Design review of a nanobody against a putative ArsR family regulator

The target is a putative bacterial ArsR family transcriptional regulator.

Target sequence: MPPQPSEPDAADLDLPRVLRALADPVRLDIVRYAHAHPGAPCSTILADVPKSTASHHWRVLREAGLLHQEPAGRQKLNHLRKAEVDTAYPGLLDAVLAGRE

Starting nanobody, numbered sequentially rather than by an antibody scheme: QVQLVESGGGVVQPGRSLRLSCAASGFTSGIGAMGWYRQAPGKQRELVASIDLAVDRTNYADSVKGRFTISRDNSKNTMYLQMNSLKPEDTAVYYCAKGSPGSYRGKMDYWGQGTQVTVSS

In silico complex, binder last:
């Protein structure tokens, strides 16, 4: 079993990995957007970013357990895993979502 | 690749209203910041209003608070500036601007050509 599955179970969330995923201005914006717009497709969120750069951001957020990506045909729909992260780390995402910088 | 086109400028009497539009085209992300800046003759360009696209959080220059409203159409990549109770000191070229996703402290990477607003009796 790979040590970091594509979307870890809530019991396997890792605080350093979550914090590293949040330590980027683009990923902070993605997390805030996904909270405000549940189910937004990737193409709506990151349209003017190179594909390899966009893929990196999606992977980092998914593997940290912050984001669930639901397949919908050719698209992936993004859901912030707020309830699971709040259970593991109470108050963490609330601070991220309330603050801008 | 991103193009910003302003419209809606003109000459108006004090106390009247104008609505500026900024149509964005090209590959545009749903995150980042957009804003309106203005530059009067002999002055530096200044921020008038901005909006964080992820959460629609707005910010205004003190000189326009309560008179100007920034908004956007969620479906059209179009930003608006409603300018009410216009004063002669609002006379300037107004520029639409957009930052890239994650731009540091609202840095703007794309700029429109500007539209003239003149408030005079």
């Amino acid at each position: 079993m790979p040590p970091q599955p594509s979307e870890p179970d809530a019991a396997d969330l890792d605080l350093p990995r979550v914090l590293r995923a949040l330590a980027d201005p683009v990923r902070l914006d993605i997390v805030r957007y996904a909270h405000a717009h549940p189910g937004a497709p990737c193409s709506t969120i990151l349209a003017d970013v190179p594909k390899s750069t966009a893929s990196h951001h999606w992977r980092v957020l998914r593997e940290a357990g912050l984001l669930h990506q639901e397949p919908a045909g050719r698209q992936k729909l993004n859901h912030l895993r707020k309830a699971e992260v709040d259970t593991a780390y109470p108050g963490l995402l609330d601070a991220v979502l309330a603050g801008r910088e | 690749q991103v193009q910003l086109v302003e419209s809606g400028g003109g000459v108006v009497q004090p106390g009247r209203s104008l609505r500026l539009s900024c149509a964005a085209s090209g590959f545009t992300s749903g995150i980042g910041a957009m804003g309106w800046y203005r530059q009067a003759p002999g002055k530096q360009r200044e921020l008038v209003a901005s909006i964080d696209l992820a959460v629609d959080r707005t910010n205004y220059a003190d000189s326009v608070k309560g008179r100007f409203t920034i908004s956007r159409d969620n479906s059209k990549n179009t930003m608006y500036l409603q300018m009410n109770s216009l004063k002669p000191e609002d006379t300037a070229v107004y520029y639409c601007a957009k930052g890239s996703p994650g731009s540091y402290r609202g840095k703007m990477d794309y700029w429109g050509q500007g539209t003239q607003v003149t408030v005079s009796s």

All structures and changes in binding described here are computed, not measured.

The first variant is G102->F, at a CDR3 glycine whose backbone hydrogen bonds to target D29. Its predicted effect on binding is neutral, so the starting design stays. The phenylalanine lies against target V26, V49, T53 and H57, but the bond to D29 is gone and other contacts shift. The added packing may only repay what is lost.

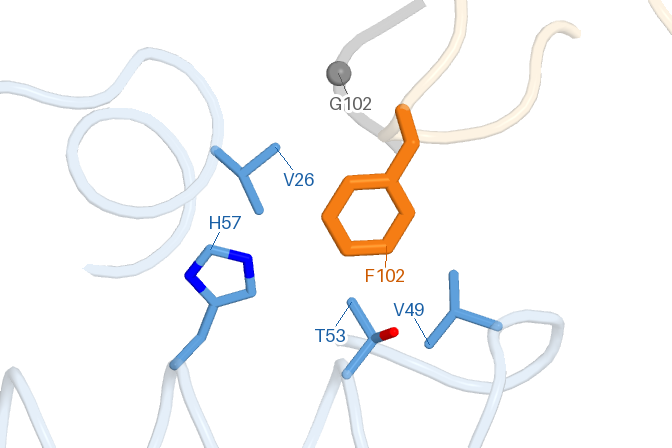
G102->F near target V26, V49, T53 and H57, with the old binder laid onto the new pose, the old residue gray, the new one orange and target residues blue. Here and below, any dashes link polar atoms that lie close in one sampled model; the text counts only contacts that most of the models share.

G32->N/P101->K replaces a CDR1 glycine that grazes target D29 and a CDR3 proline resting on target L46, D48 and V49. Built from the starting design, it is predicted to be the weaker binder and is dropped. It has no reliable modelled pose. Lysine may suit that largely nonpolar patch poorly, or asparagine may crowd CDR1, but the effects cannot be separated.

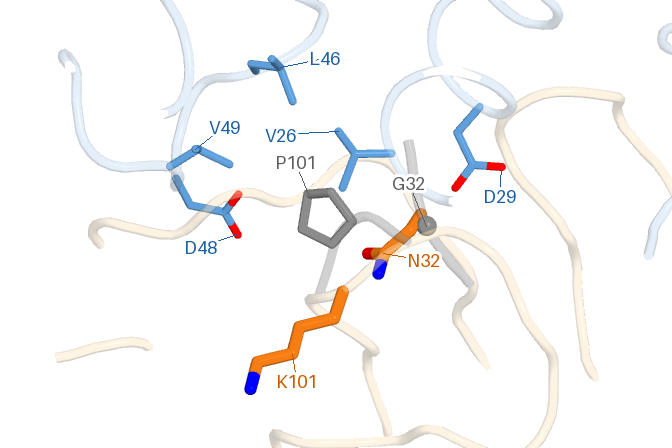
G32->N/P101->K laid onto the earlier pose, with target V26, D29, L46, D48 and V49.

S29->E/G102->Y changes binder G102 again, along with a CDR1 serine that touches target L46 and hydrogen bonds to A47 and D48. The expectation is that the pair weakens binding, and neither substitution is kept. The variant cannot be placed with confidence. Glutamate beside the acidic target D48 is a plausible cause, though the tyrosine may contribute.

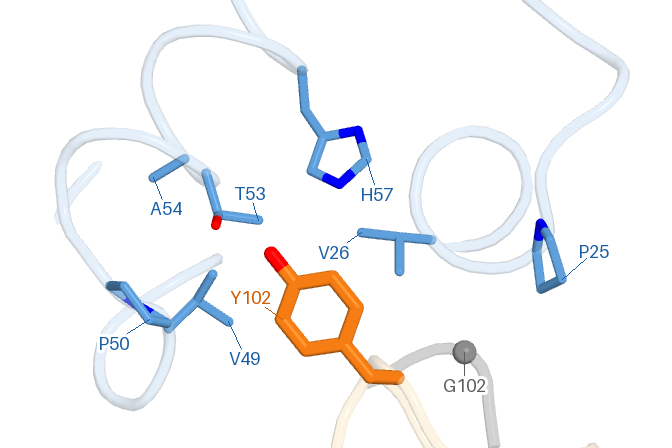
G102->Y laid onto the earlier pose, near target V26, V49, T53 and H57.

Y104->W enlarges a CDR3 aromatic residue that only brushes target E101. Predicted affinity is level with the best design so far, and tyrosine stays. The tryptophan finds no lasting contact, so its extra surface probably goes unused.

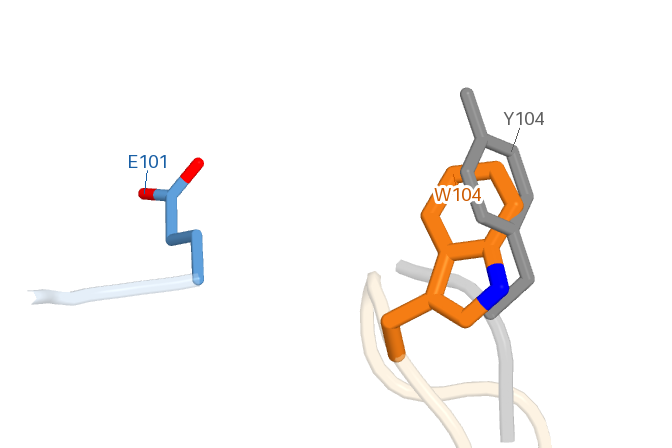
Y104->W beside target E101.

I31->Y alters a CDR1 residue nestled among target D29, Y33, I45 and L46. If this substitution is introduced, binding is expected to weaken, so it is set aside. No dependable pose emerges. A long, rigid ring with a polar tip may not fit a hollow that accommodates an aliphatic side chain.

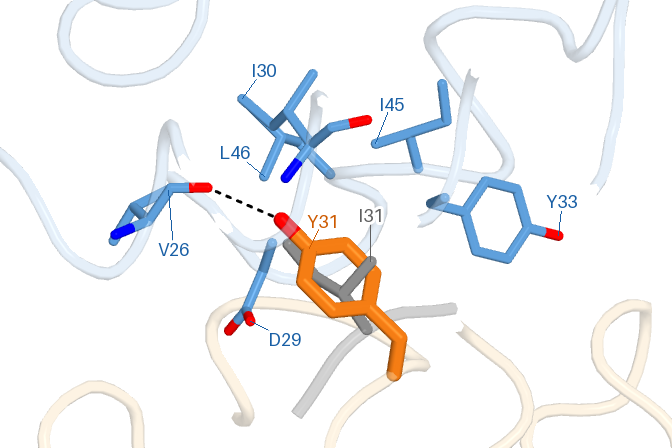
I31->Y among target D29, Y33, I45 and L46.

R57->K exchanges basic residues in CDR2, where the arginine lightly touches target L97 through R100. Modelled target engagement is comparable to that of the best design so far, and arginine remains. The lysine leans on target E101, apparently trading one peripheral contact for another of similar worth.

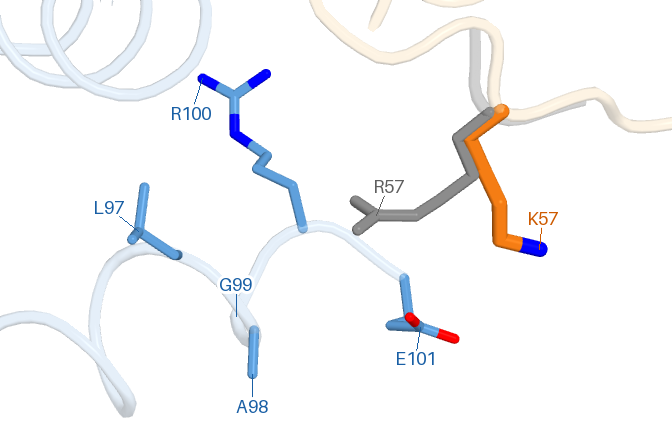
R57->K beside target L97, A98, G99, R100 and E101.

G30->P replaces a CDR1 glycine that hydrogen bonds, backbone to backbone, with target T44 and I45. The predicted effect on binding is strongly positive, and this becomes the best design so far. The proline ring sits against target Y33, T44 and I45. Binder T28 now packs against target A47 and bonds through its backbone to D48, while binder S29 trades earlier hydrogen bonds with target A47 and D48 for one to the I45 backbone. Proline has no backbone NH to donate, but its nonpolar surface and stiffening of the loop probably more than compensate.

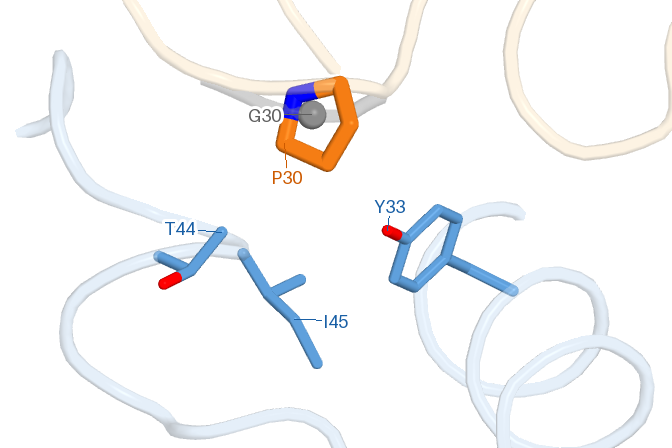
G30->P with target Y33, T44 and I45.

A54->Y changes a CDR2 alanine in contact with target Y33. Built on the design carrying P30, this variant is predicted to be a much weaker binder and is discarded. Its placement is uncertain, but a reasonable inference is that the space beside target Y33 holds a methyl group and cannot take a second ring.

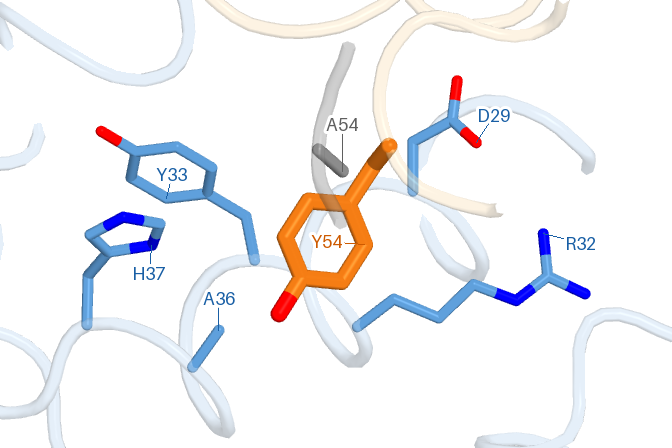
A54->Y near target D29, R32, Y33, A36 and H37.

S29->K replaces the serine that now bonds to the target I45 backbone and meets target D48 through packing and a backbone hydrogen bond. The prediction is that it weakens binding greatly, so serine stays. No convincing pose is found. Although lysine complements the charge of target D48, it may be too long for this closely fitted loop.

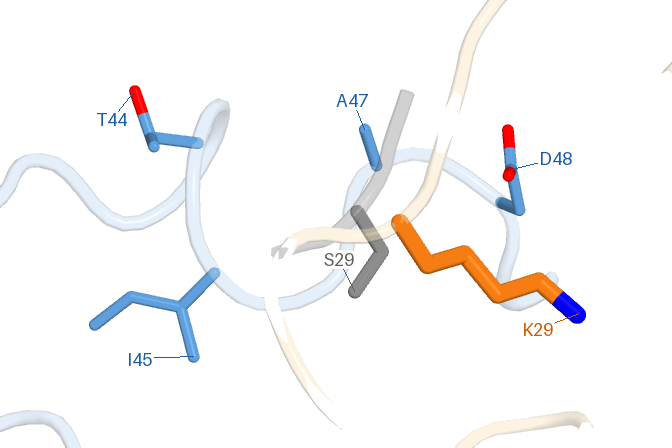
S29->K near target T44, I45, A47 and D48.

S29->F puts an aromatic ring at the same site beside target I45 and D48. The result is a large loss of predicted affinity, again without a trustworthy pose, and the variant is dropped. Since charged and nonpolar replacements both do badly, serine's small size, and perhaps its hydroxyl, seems to be what matters.

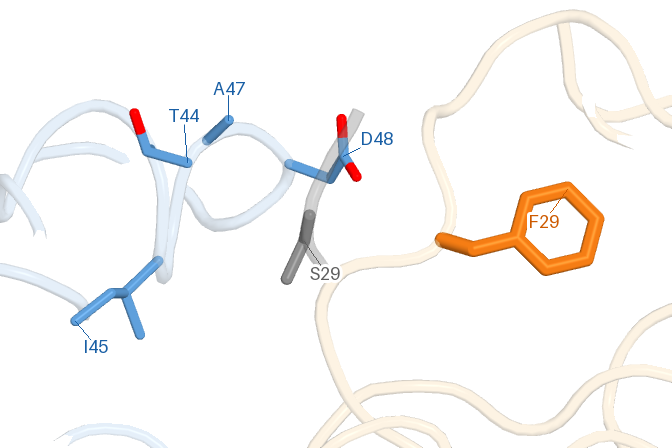
S29->F laid onto the earlier pose, with target T44, I45, A47 and D48.

T58->I changes a CDR2 threonine that has no persistent contact with the target. With this substitution, binding is expected to stay about the same, and it is not carried forward. Isoleucine makes no steady contact either, which probably explains the indifference.

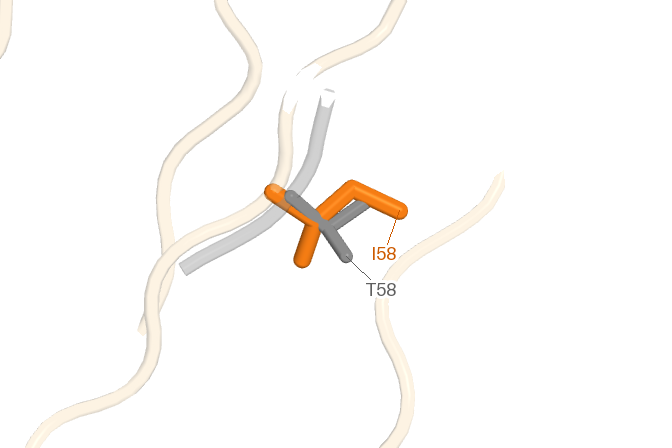
T58->I, with no target residue near enough to draw.

I31->L moves the branch point of a side chain that now rests on target D29 and Y33. Modelled target engagement improves, making this the best design so far. Leucine keeps those contacts and also reaches target I45, although binder P101 loses its packing against target V49. Taken with the tyrosine result, this suggests a hydrophobic site that is sensitive to shape.

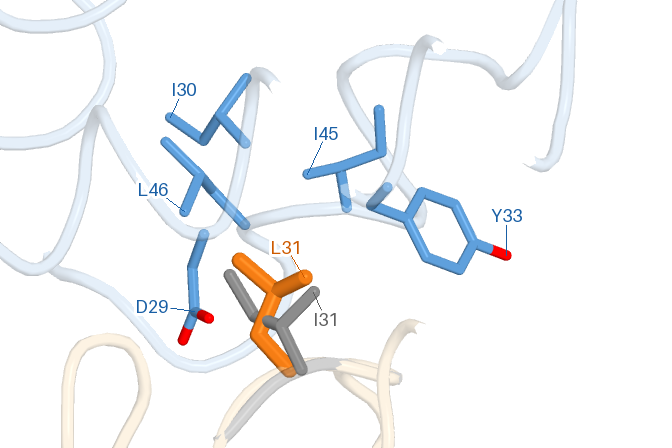
I31->L among target D29, I30, Y33, I45 and L46.

T28->I replaces the CDR1 threonine that lies against target A47 and bonds through its backbone to D48. The computed effect on binding is strongly negative, so threonine is retained. Isoleucine only skims those residues. Binder S29 also loses its packing on target D48, and binder R57 its bond to the target L97 backbone. The larger, wholly nonpolar side chain may unseat the loop.

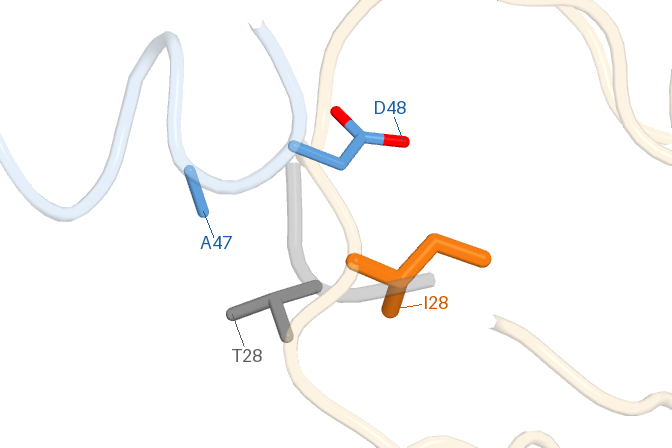
T28->I beside target A47 and D48.

D52->N/S100->K combines a CDR2 and a CDR3 substitution. Binder D52, which began in a salt bridge with target R100, now sits near the like-charged target D29, while binder S100 has no stable contact. Built on the design carrying P30 and L31, the variant is predicted to be the stronger binder, and both substitutions are kept. N52 hydrogen bonds to target D29, K100 makes no lasting contact, and binder R57 comes near the like-charged target R32. Turning repulsion into a hydrogen bond is an appealing explanation, but neither substitution is tested alone, and both make the binder more positive.

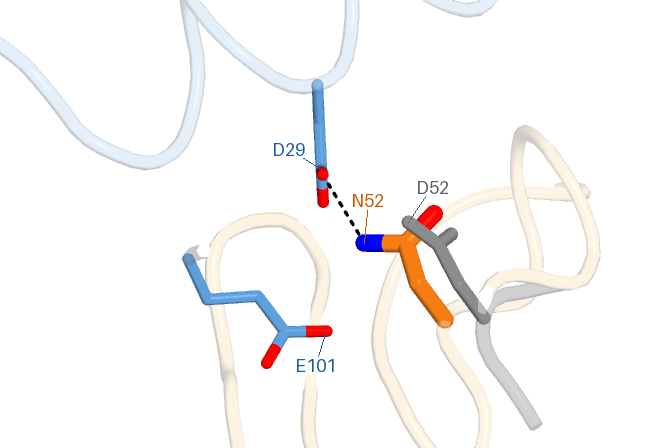
D52->N with target D29 and E101.

T28->V/R105->N changes the threonine beside target A47 and D48, and a CDR3 arginine that grazes target R100 and E101. The pair is expected to weaken binding and is not kept. Valine only brushes target T44 and A47, and asparagine has no steady partner. Some contacts appear elsewhere, but binder S29 and G32 lose their backbone bonds to target D48 and D29, respectively. Valine is close to threonine in size, so the missing hydroxyl may matter here as with isoleucine, although R105->N could share the blame.

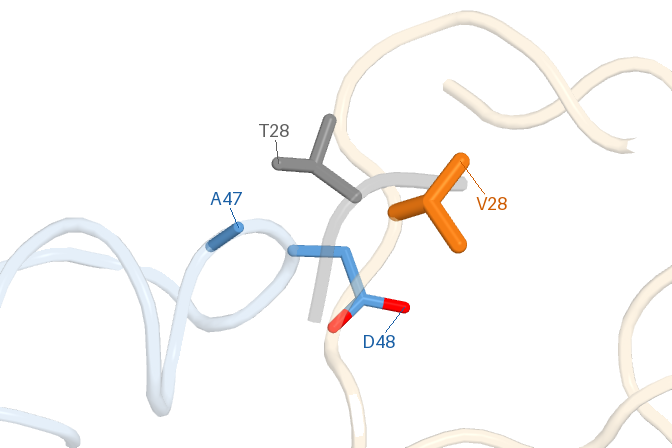
T28->V beside target A47 and D48.

F27->Y/Y104->R changes a CDR1 phenylalanine that skims target D48 and the CDR3 tyrosine now packed against target E101. Predicted affinity falls, and the best design so far stands. Binder Y27 bonds to the target S43 backbone and touches A47, while binder R104 forms salt bridges with target D29 and E101 but approaches the positive R32. Meanwhile binder T28 loses its hold on target A47 and D48, and binder S29 its packing on D48. These costs may outweigh the new bonds, though neither substitution can be singled out.

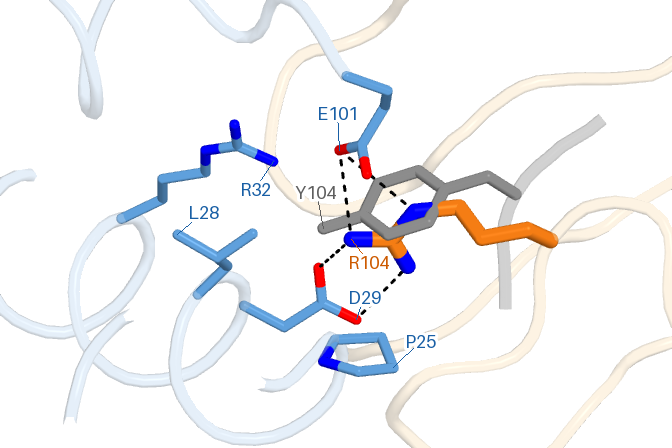
Y104->R near target P25, L28, D29, R32 and E101.

The best design overall carries G30->P/I31->L/D52->N/S100->K. It is predicted to bind far better than the starting design, with moderate confidence in its modelled interface.

Final sequence: QVQLVESGGGVVQPGRSLRLSCAASGFTSPLGAMGWYRQAPGKQRELVASINLAVDRTNYADSVKGRFTISRDNSKNTMYLQMNSLKPEDTAVYYCAKGKPGSYRGKMDYWGQGTQVTVSS

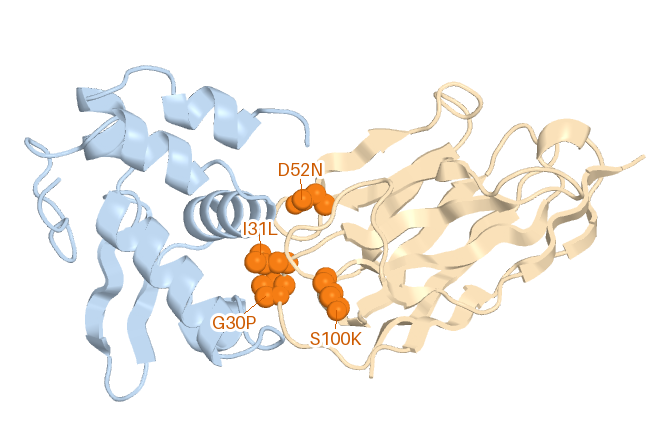
The whole final complex, with the target pale blue, the binder pale orange and the side chains from G30->P/I31->L/D52->N/S100->K as orange spheres.

The predictions favor a binder whose CDR1, from position 28 to 32, fits closely against target D29, Y33 and the stretch from T44 to D48. Proline at binder position 30 gives the largest predicted gain, and leucine at 31 suits the hollow formed by target D29, I30, Y33 and I45. Binder positions 28 and 29 do best with small hydroxyl-bearing side chains, threonine and serine, which leave the backbone placed to bond with target D48.

Around target D29, the favored design offers neutral hydrogen bond partners: N52, which is supported only together with K100, and the backbones of G32 and G102. A small residue at binder position 54 suits target Y33. In the final model, binder V55, P101 and Y104 add packing against target R32, V49 and E101, respectively. The single substitutions tried at binder positions 57, 58, 102 and 104 make little predicted difference.

The predictions argue against bulky residues at binder positions 29 and 54, tyrosine at 31 and nonpolar replacements for T28. They also suggest caution with new salt bridges or peripheral contacts that come at the cost of the CDR1 hold on target A47 and D48.